# An antibody Fv against a Sphingomonadales SgcJ/EcaC family oxidoreductase

The target, an SgcJ/EcaC family oxidoreductase or possibly one domain of it: MRMFSPCWAVIPAAIVFTSPCGAASTGEIASAKVRQAAAAMDAAWDRADPAAMAALFADEATIQAGPNSVLEGRAAIHAFFKRDFDTRPALLRHVSELRRVDMITPDLALVDKVVRIEQQDSEGRWEALRTFLNATIMKRVTGVWKVRAVRAHVIPN

The starting Fv: VH: QVQLQQSGAEVKKPGESLKISCKGSGYTFTNFYIGWVRQMPGKGLEWMGIIDPDDSDTRYSPSFQGQVTISADKSISTAYMQWSSLKASDTAMYYCARYLFTKKKKKKKKSSNDKTIWGQGTMVTVSS VL: DIQMTQSPSTLSASVGDRVTITCRASQSFLVVVAWYQQKPGKAPKLLIYQNTKLASGVPSRFSGSESGTEFTLTISSLQPDDFATYYCQQLMKYPFTFGQGTKLEIK

Backbone model:
Amino acid sequence: MRMFSPCWAVIPAAIVFTSPCGAASTGEIASAKVRQAAAAMDAAWDRADPAAMAALFADEATIQAGPNSVLEGRAAIHAFFKRDFDTRPALLRHVSELRRVDMITPDLALVDKVVRIEQQDSEGRWEALRTFLNATIMKRVTGVWKVRAVRAHVIPN
Amino acid sequence: QVQLQQSGAEVKKPGESLKISCKGSGYTFTNFYIGWVRQMPGKGLEWMGIIDPDDSDTRYSPSFQGQVTISADKSISTAYMQWSSLKASDTAMYYCARYLFTKKKKKKKKSSNDKTIWGQGTMVTVSS
Amino acid sequence: DIQMTQSPSTLSASVGDRVTITCRASQSFLVVVAWYQQKPGKAPKLLIYQNTKLASGVPSRFSGSESGTEFTLTISSLQPDDFATYYCQQLMKYPFTFGQGTKLEIK
Repeated sequence: MRMFSPCWAVIPAAIVFTSPCGAASTGEIASAKVRQAAAAMDAAWDRADPAAMAALFADEATIQAGPNSVLEGRAAIHAFFKRDFDTRPALLRHVSELRRVDMITPDLALVDKVVRIEQQDSEGRWEALRTFLNATIMKRVTGVWKVRAVRAHVIPN
Repeated sequence: QVQLQQSGAEVKKPGESLKISCKGSGYTFTNFYIGWVRQMPGKGLEWMGIIDPDDSDTRYSPSFQGQVTISADKSISTAYMQWSSLKASDTAMYYCARYLFTKKKKKKKKSSNDKTIWGQGTMVTVSS
Repeated sequence: DIQMTQSPSTLSASVGDRVTITCRASQSFLVVVAWYQQKPGKAPKLLIYQNTKLASGVPSRFSGSESGTEFTLTISSLQPDDFATYYCQQLMKYPFTFGQGTKLEIK
């Protein structure tokens, strides 16, 4: 739910002033930067670059997919992707579709996205092997948007 | 068509060396991984390891690391498995398999090789 | 390493029966499974790849399904040619472990 602040209060005296309603412009700029930061994950994953992946996360970030495991902190996330990329034989790609960006505060956003992990079939067409619905918290740290938390759920392809 | 032809059956004594082969034909050999699978008499399938024949990048199951050598000669479309010193417990059927997936981007074309292909197997008997 | 636990180890059935063979992966993340049929003295034959896709030339009575960490091979109406040993294999991450196998026997 988004609340709009009025640009100005009504004053009985005949004082007319223009309030800057550019707060929506500031929110739109932040939303665009969040979308840009969220999209960078596809490229790092597709390059199989564990350092680039880890750099997208805040220091205390967590990743949980299903009930079994939680990766806690950037170091654990880096180690996980290093192992995952080192043991991955097939050419895969990570495709994100952002569904919603909720700016909770100027420095905190909730991002809903659908992620497909895809592999080529025998005719070179990309097909989804697994599809995830991700709830993602993004946090602005020293002017840079970082992933603070990911909760991933498998959904039907 | 697409096939993997393995070398013939082997009867060996403990301590002898052995190199068996798996020759691919009917496809671009360097575009697909070749894996090796052991089946001991009356037992299930055991994955031993895999090679990318294009650059010889090789990975082993932990159970077989240091026990065998997997290699390939791409100029003759052939993969190999080699023992430096056979044991009686190496008595088994050995299969090579070309996996369906590839690490290279495929060209868009009609293809008749969209399934995993197995070699016919090489029986290795090691007895004293 | 991803372990594949296959069950049952032996299954007795009659022609015409519906049978189901299950493999459970030890991890809940991305897992890609193939299913094979093996007859005595013969190399394995691919039935199902990428969890659910039927290999060319395989009869449509064979199907694969997945749910979480469970993968199933189903034969909808068993034929005499289907009595064999069946294996699953995960193909996502090294090592590419096999299940222990299921011997499908005639009643």

The site took in a target helix bearing F80, D84, D86 and T87, the loop from R88 to L92, and neighboring strands with a turn at S122 and E123. VH Y33 and F101 and VL Y94 and F96 surrounded target P89. CDR-L1 and CDR-L2 lay against the strands, while the lysine-rich CDR-H3 reached the turn.

All structures and binding outcomes here were predicted in silico, and none was measured. Residues are numbered sequentially along each chain, not by an antibody scheme. Each mutant was made from, and compared with, the best design so far, called the parent.

## CDR-L1 and the VH loops

The first mutant combined VH F101R with VL L30I and ranked far worse than the parent. VH F101 had rested on target P89 and A90, and VL L30 on target I117 and R130. The mutant could not be placed reliably on the target, so there were no new contacts to inspect. A charge at a nonpolar patch or a β-branched side chain against the strands could each have been responsible.

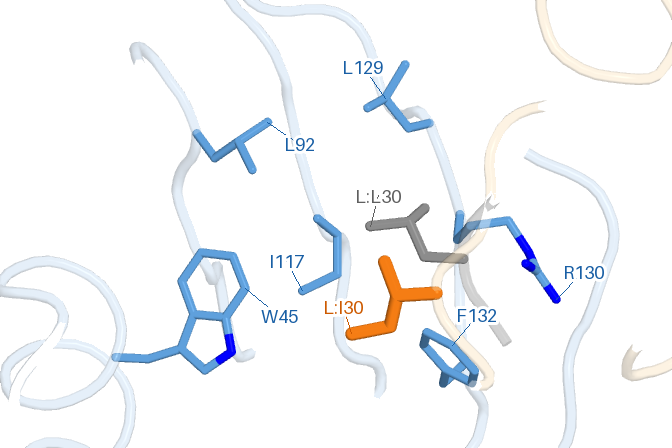
VL L30I near target L92, I117, L129 and R130, with the old side chain gray, the new one orange and target residues blue. In every panel, a dashed line is a polar contact in that particular model; the text follows the consensus of the predictions, so the two can differ.

With VH K109S and VL F29L, predicted binding improved, and this mutant became the parent. VH 109 only grazed target S122 and E123, whether lysine or serine. VL F29 had lain against target A65 and F80, whereas the leucine kept A65 and met F132 instead. The smaller, more flexible side chain may have suited this hydrophobic patch, though removing a charge from the lysine run could also have helped.

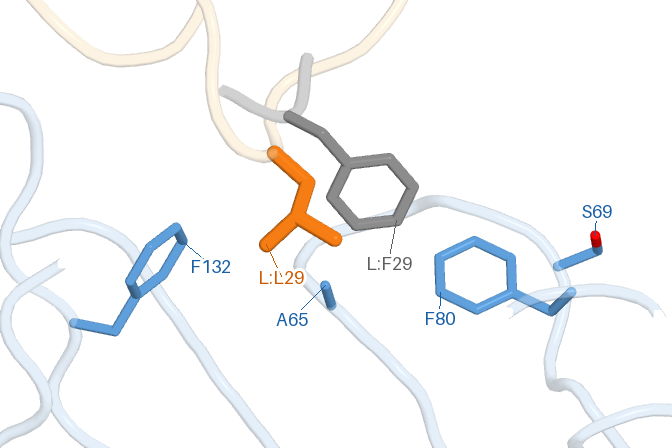
VL F29L among target A65, S69, F80 and F132.

VH R59K together with VH F101N was strongly disfavored by the calculation. In the parent, VH R59 made a salt bridge with target D86 and hydrogen-bonded to its backbone, while VH F101 brushed target P89, A90 and Q119. Neither replacement held a steady contact, and VL Y94 lost its backbone hydrogen bond to target T87. New contacts from VH T102 and D114 did not compensate. Lysine lacks arginine's broad, planar set of hydrogen-bond donors, which may explain the release of target D86, but the missing phenyl ring could have mattered too.

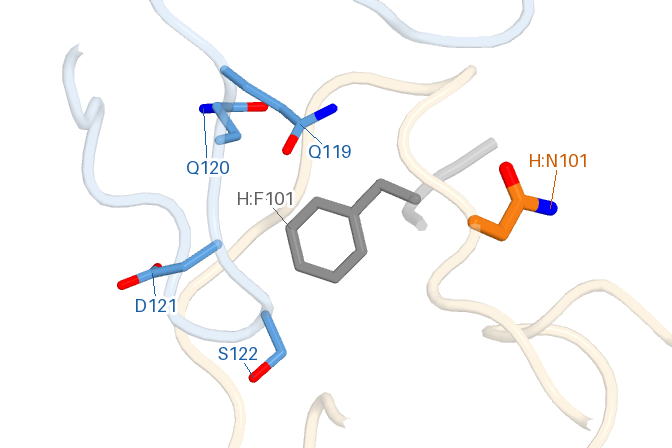
VH F101N beside target Q119, Q120, D121 and S122.

VH T102F with VH S112G left predicted binding essentially unchanged, and the parent stayed. VH T102 had only skimmed target A90 and L91, while the phenylalanine leaned on target S122 and made a main-chain hydrogen bond with L91. VH 112 remained marginally in touch with target S122. The added contacts brought no evident benefit.

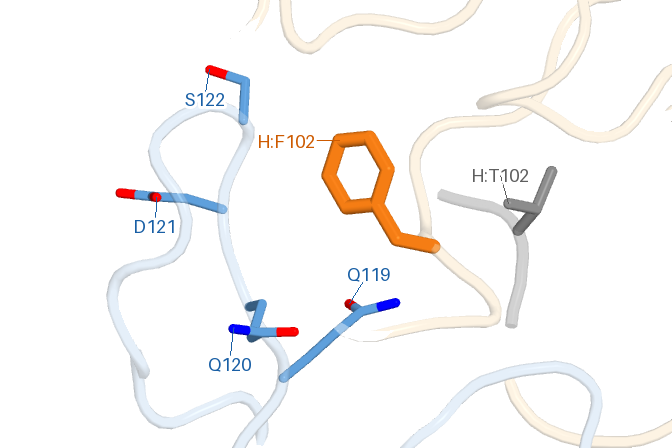
VH T102F near target Q119 through S122, with the old binder superimposed on the new pose.

## CDR-L3 and the neighboring VH loops

Computed binding went down with VH S112R and VL F96P. The arginine gave up the serine's faint contact with target S122 and found no other. The proline no longer met target P89 as VL F96 had, and VH Y33 also stopped packing there, although VL S28 gained a hydrogen bond to the backbone of target A65. Aromatic faces pair well with proline rings, so opening the enclosure around target P89 seemed the likelier cause, though the mutations were not separated.

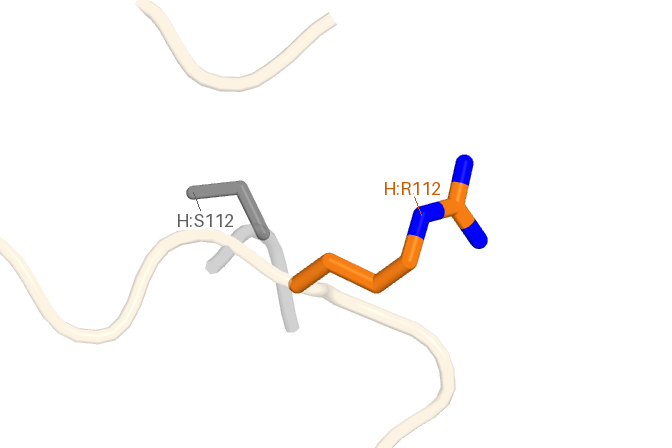
VH S112R, with no target residue near enough to be shown.

The double mutant VL K93T and F96K ranked far worse. The parent's VL K93 formed a salt bridge with target D84 and its F96 touched target P89, but no trustworthy complex emerged for the mutant. Putting a charge beside the target proline was plausibly costly, with an unknown contribution from the threonine.

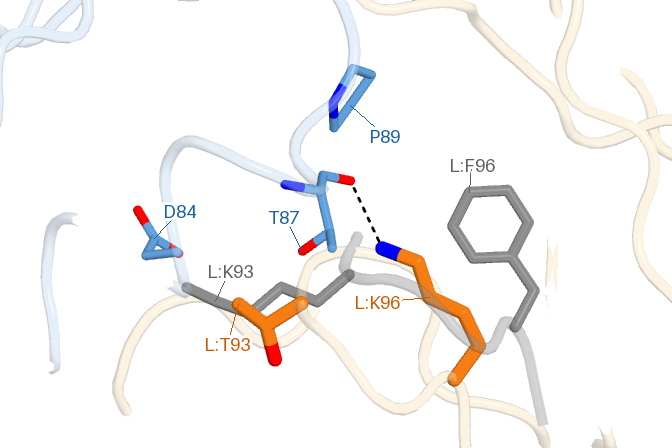
VL K93T and F96K with target D84, T87 and P89.

VL Y94S, on its own, reduced predicted binding. Serine preserved the main-chain hydrogen bond with target T87 but lost the tyrosine's packing against T87 and P89. New backbone hydrogen bonds, from VH K103 to target P89 and from VH S109 to target S122, did not make up the difference. This suggested that the ring itself contributed, by covering the end of the helix and the proline.

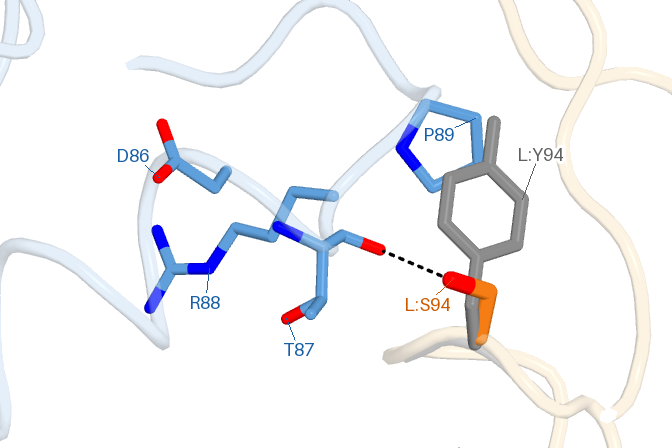
VL Y94S beside target D86, T87, R88 and P89.

Pairing VH R59K with VL F96K was computed to be highly unfavorable. It replaced both the arginine that held target D86 and a ring that lay on target P89, and the resulting binding mode was too uncertain to interpret. Each mutation had already appeared in another strongly disfavored pair, but neither was tested alone, so the loss could not be apportioned.

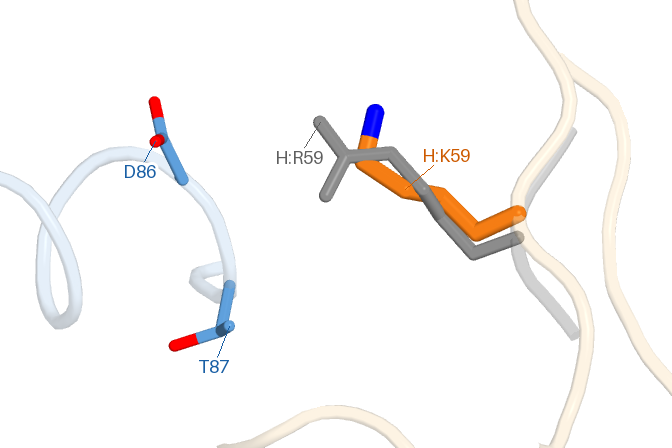
VH R59K next to target D86 and T87.

## CDR-H3, CDR-L2 and CDR-L3 across the site

The conservative mutation VH K115R ranked level with the parent and was not kept. The lysine had lightly touched target D121 and S122, and the arginine had no lasting contact, while VL S28 picked up a hydrogen bond to the backbone of target A65. The position appeared peripheral, at least while it stayed positively charged.

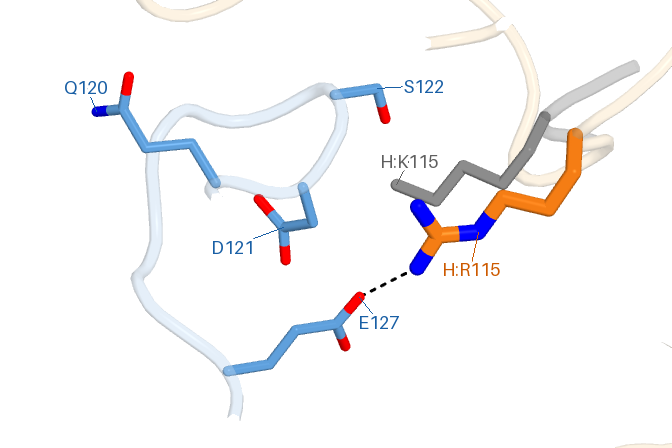
VH K115R with target Q120, D121, S122 and E127.

When VL K53H was combined with VL Y94R, computed binding fell sharply. Histidine, shorter and mostly neutral, lost the lysine's salt bridge to target E127. The arginine retained the tyrosine's contacts with target T87 and added hydrogen bonds to the backbone of D86 and R88, but no longer covered P89. VH Y33 let go of target P89 as well, and VH R59 lost its hydrogen bond to the backbone of target D86. The new polar bonds may have come at the expense of this cluster, with the broken salt bridge a possible further cost.

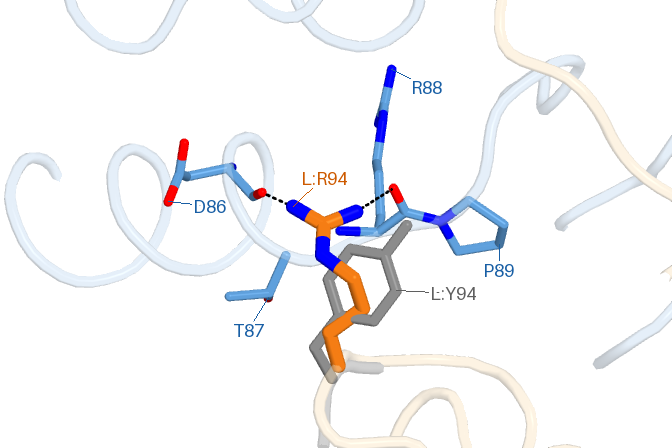
VL Y94R alongside target D86, T87, R88 and P89.

VL K53R made no appreciable difference to predicted binding, so the lysine stayed. Arginine maintained the salt bridge with target E127, and VH K108 came to rest on target E123. Either long cation apparently served opposite target E127.

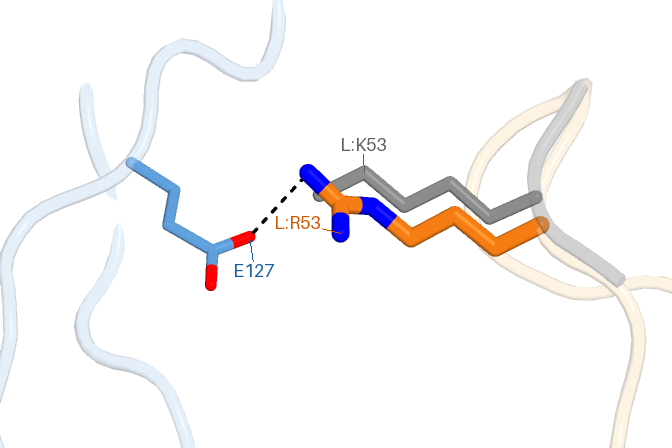
VL K53R and target E127.

The calculation was similarly indifferent to VH L100K, which was not carried forward. The leucine had just reached target Q119, and the lysine made equally glancing contact with Q119, Q120 and E127. Although it approached the glutamate, no salt bridge formed.

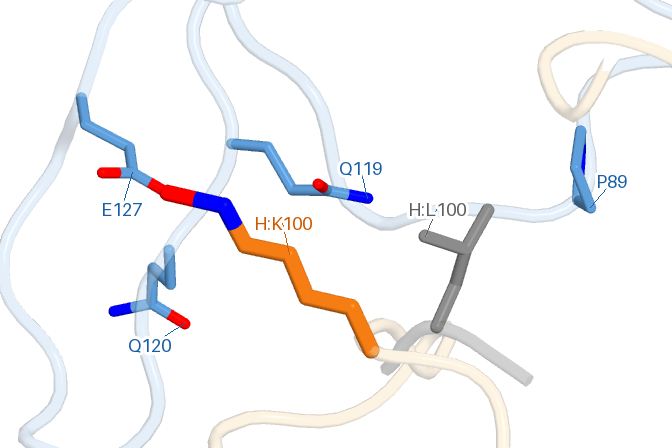
VH L100K amid target P89, Q119, Q120 and E127.

## CDR-L3 at the end of the target helix

VL L91F ranked worse than the parent. Both side chains only grazed target P89, and elsewhere the mutant gained packing of VH F101 on target Q119 and a hydrogen bond from VH D114 to target S122. The contacts did not explain the loss, though the larger ring might have crowded the antibody's own loops.

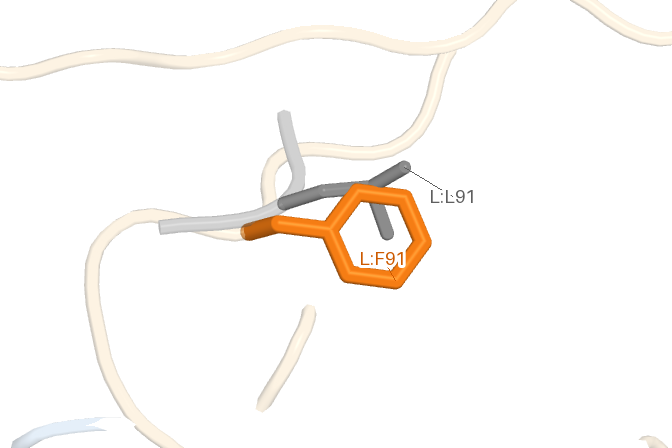
VL L91F, with no target residue within drawing range.

VL K93N was computed to be favorable and gave the next parent. In place of the lysine's salt bridge with target D84, asparagine hydrogen-bonded to the side chain and backbone of D84 and to T87. A short amide that both donates and accepts hydrogen bonds probably fitted this helix end better than a long, mobile cation. Farther away, VH D114 and VL S28 gained hydrogen bonds to the target backbone at S122 and A65, respectively, and VL L29 shifted from target F132 to F80.

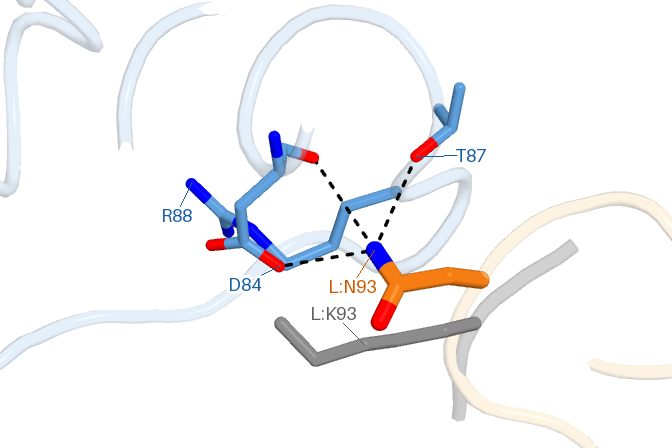
VL K93N with target D84, T87 and R88.

In this new background, VL Y94G greatly reduced predicted binding. As with serine, the main-chain bond to target T87 survived while the packing on T87 and P89 vanished. VH D114 also lost its bond to the backbone of target S122, and VL L30 came off target R130. The result again pointed to the ring, and glycine may additionally have loosened CDR-L3.

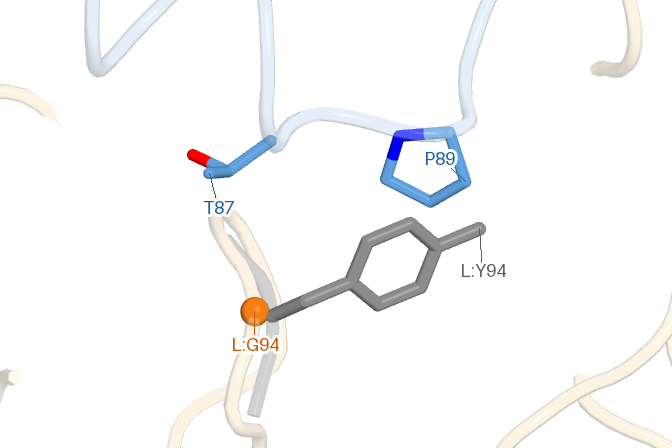
VL Y94G beside target T87 and P89.

## CDR-H1 and CDR-H3

VH F32H with VH D114R ranked better, and both mutations passed into the parent. VH 32 had no stable target contact before or after. VH D114 had sat against target S122 and bonded to its backbone, whereas the longer arginine hydrogen-bonded to target Q119 and lay on L129. Other parts of CDR-H3 engaged too: VH L100 met target P89, VH F101 met target D121, and VH K107 paired its backbone with target G124. The arginine's reach, perhaps aided by the acidic residues around the turn, was a plausible explanation, but an indirect effect of the histidine could not be excluded.

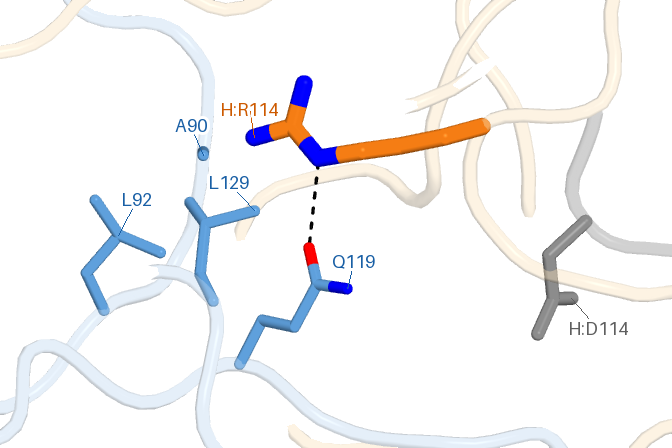
VH D114R among target A90, L92, Q119 and L129, with the old binder overlaid on the new pose.

VH Y33F was disfavored by the calculation. The ring still rested on target P89, but without the hydroxyl it could not hydrogen-bond to that residue's backbone. The link between VH K107 and target G124 also disappeared, while VH F101 gained contact with target Q120. Tyrosine's advantage therefore seemed to lie in covering the proline while also satisfying its carbonyl.

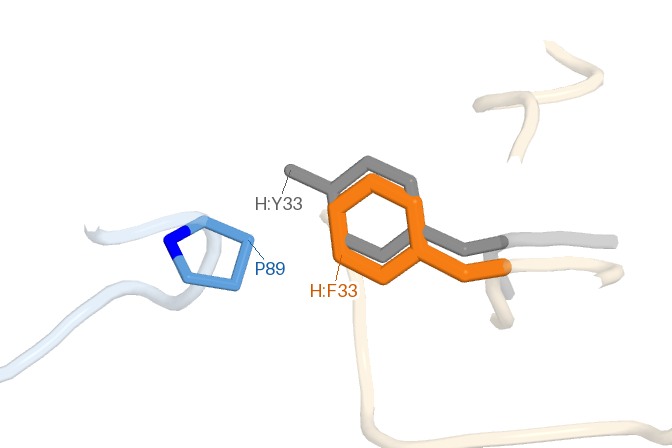
VH Y33F against target P89.

## The interface as a whole

The best design carried VH F32H, K109S and D114R with VL F29L and K93N. It ranked far better than the starting Fv, and its interface was predicted with confidence.

Its sequence: VH: QVQLQQSGAEVKKPGESLKISCKGSGYTFTNHYIGWVRQMPGKGLEWMGIIDPDDSDTRYSPSFQGQVTISADKSISTAYMQWSSLKASDTAMYYCARYLFTKKKKKKSKSSNRKTIWGQGTMVTVSS VL: DIQMTQSPSTLSASVGDRVTITCRASQSLLVVVAWYQQKPGKAPKLLIYQNTKLASGVPSRFSGSESGTEFTLTISSLQPDDFATYYCQQLMNYPFTFGQGTKLEIK

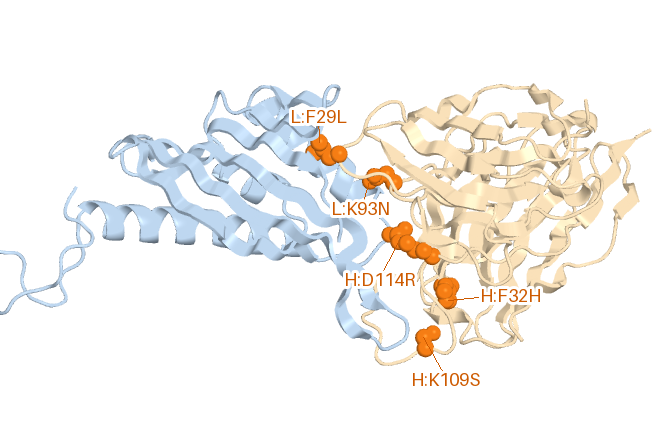
The whole final complex, with the target pale blue, the binder pale orange and the side chains that differ from the start as orange spheres.

Above all, the predictions favored an aromatic enclosure around target P89. Single mutations supported tyrosine at VH 33, for its hydroxyl, and at VL 94, for its packing. Phenylalanine at VL 96 and VH 101 was supported only by double mutants, as was arginine at VH 59 opposite target D86. Beside target D84 and T87, a short, neutral amide at VL 93 was preferred to lysine.

Along the strands, the favored design placed leucines at VL 29 and 30 against largely hydrophobic surface, and either lysine or arginine suited VL 53 opposite target E127. Its arginine at VH 114 reached target Q119 and L129, although this residue, like VL L29, was only ever introduced with a second mutation.

The calculations argued against small side chains at VL 94, phenylalanine at VL 91 or VH 33, and combinations that swapped the rings near target P89 for charged, polar or proline residues. Extra hydrogen bonds elsewhere did not restore predicted binding once the aromatic packing on that proline was disrupted.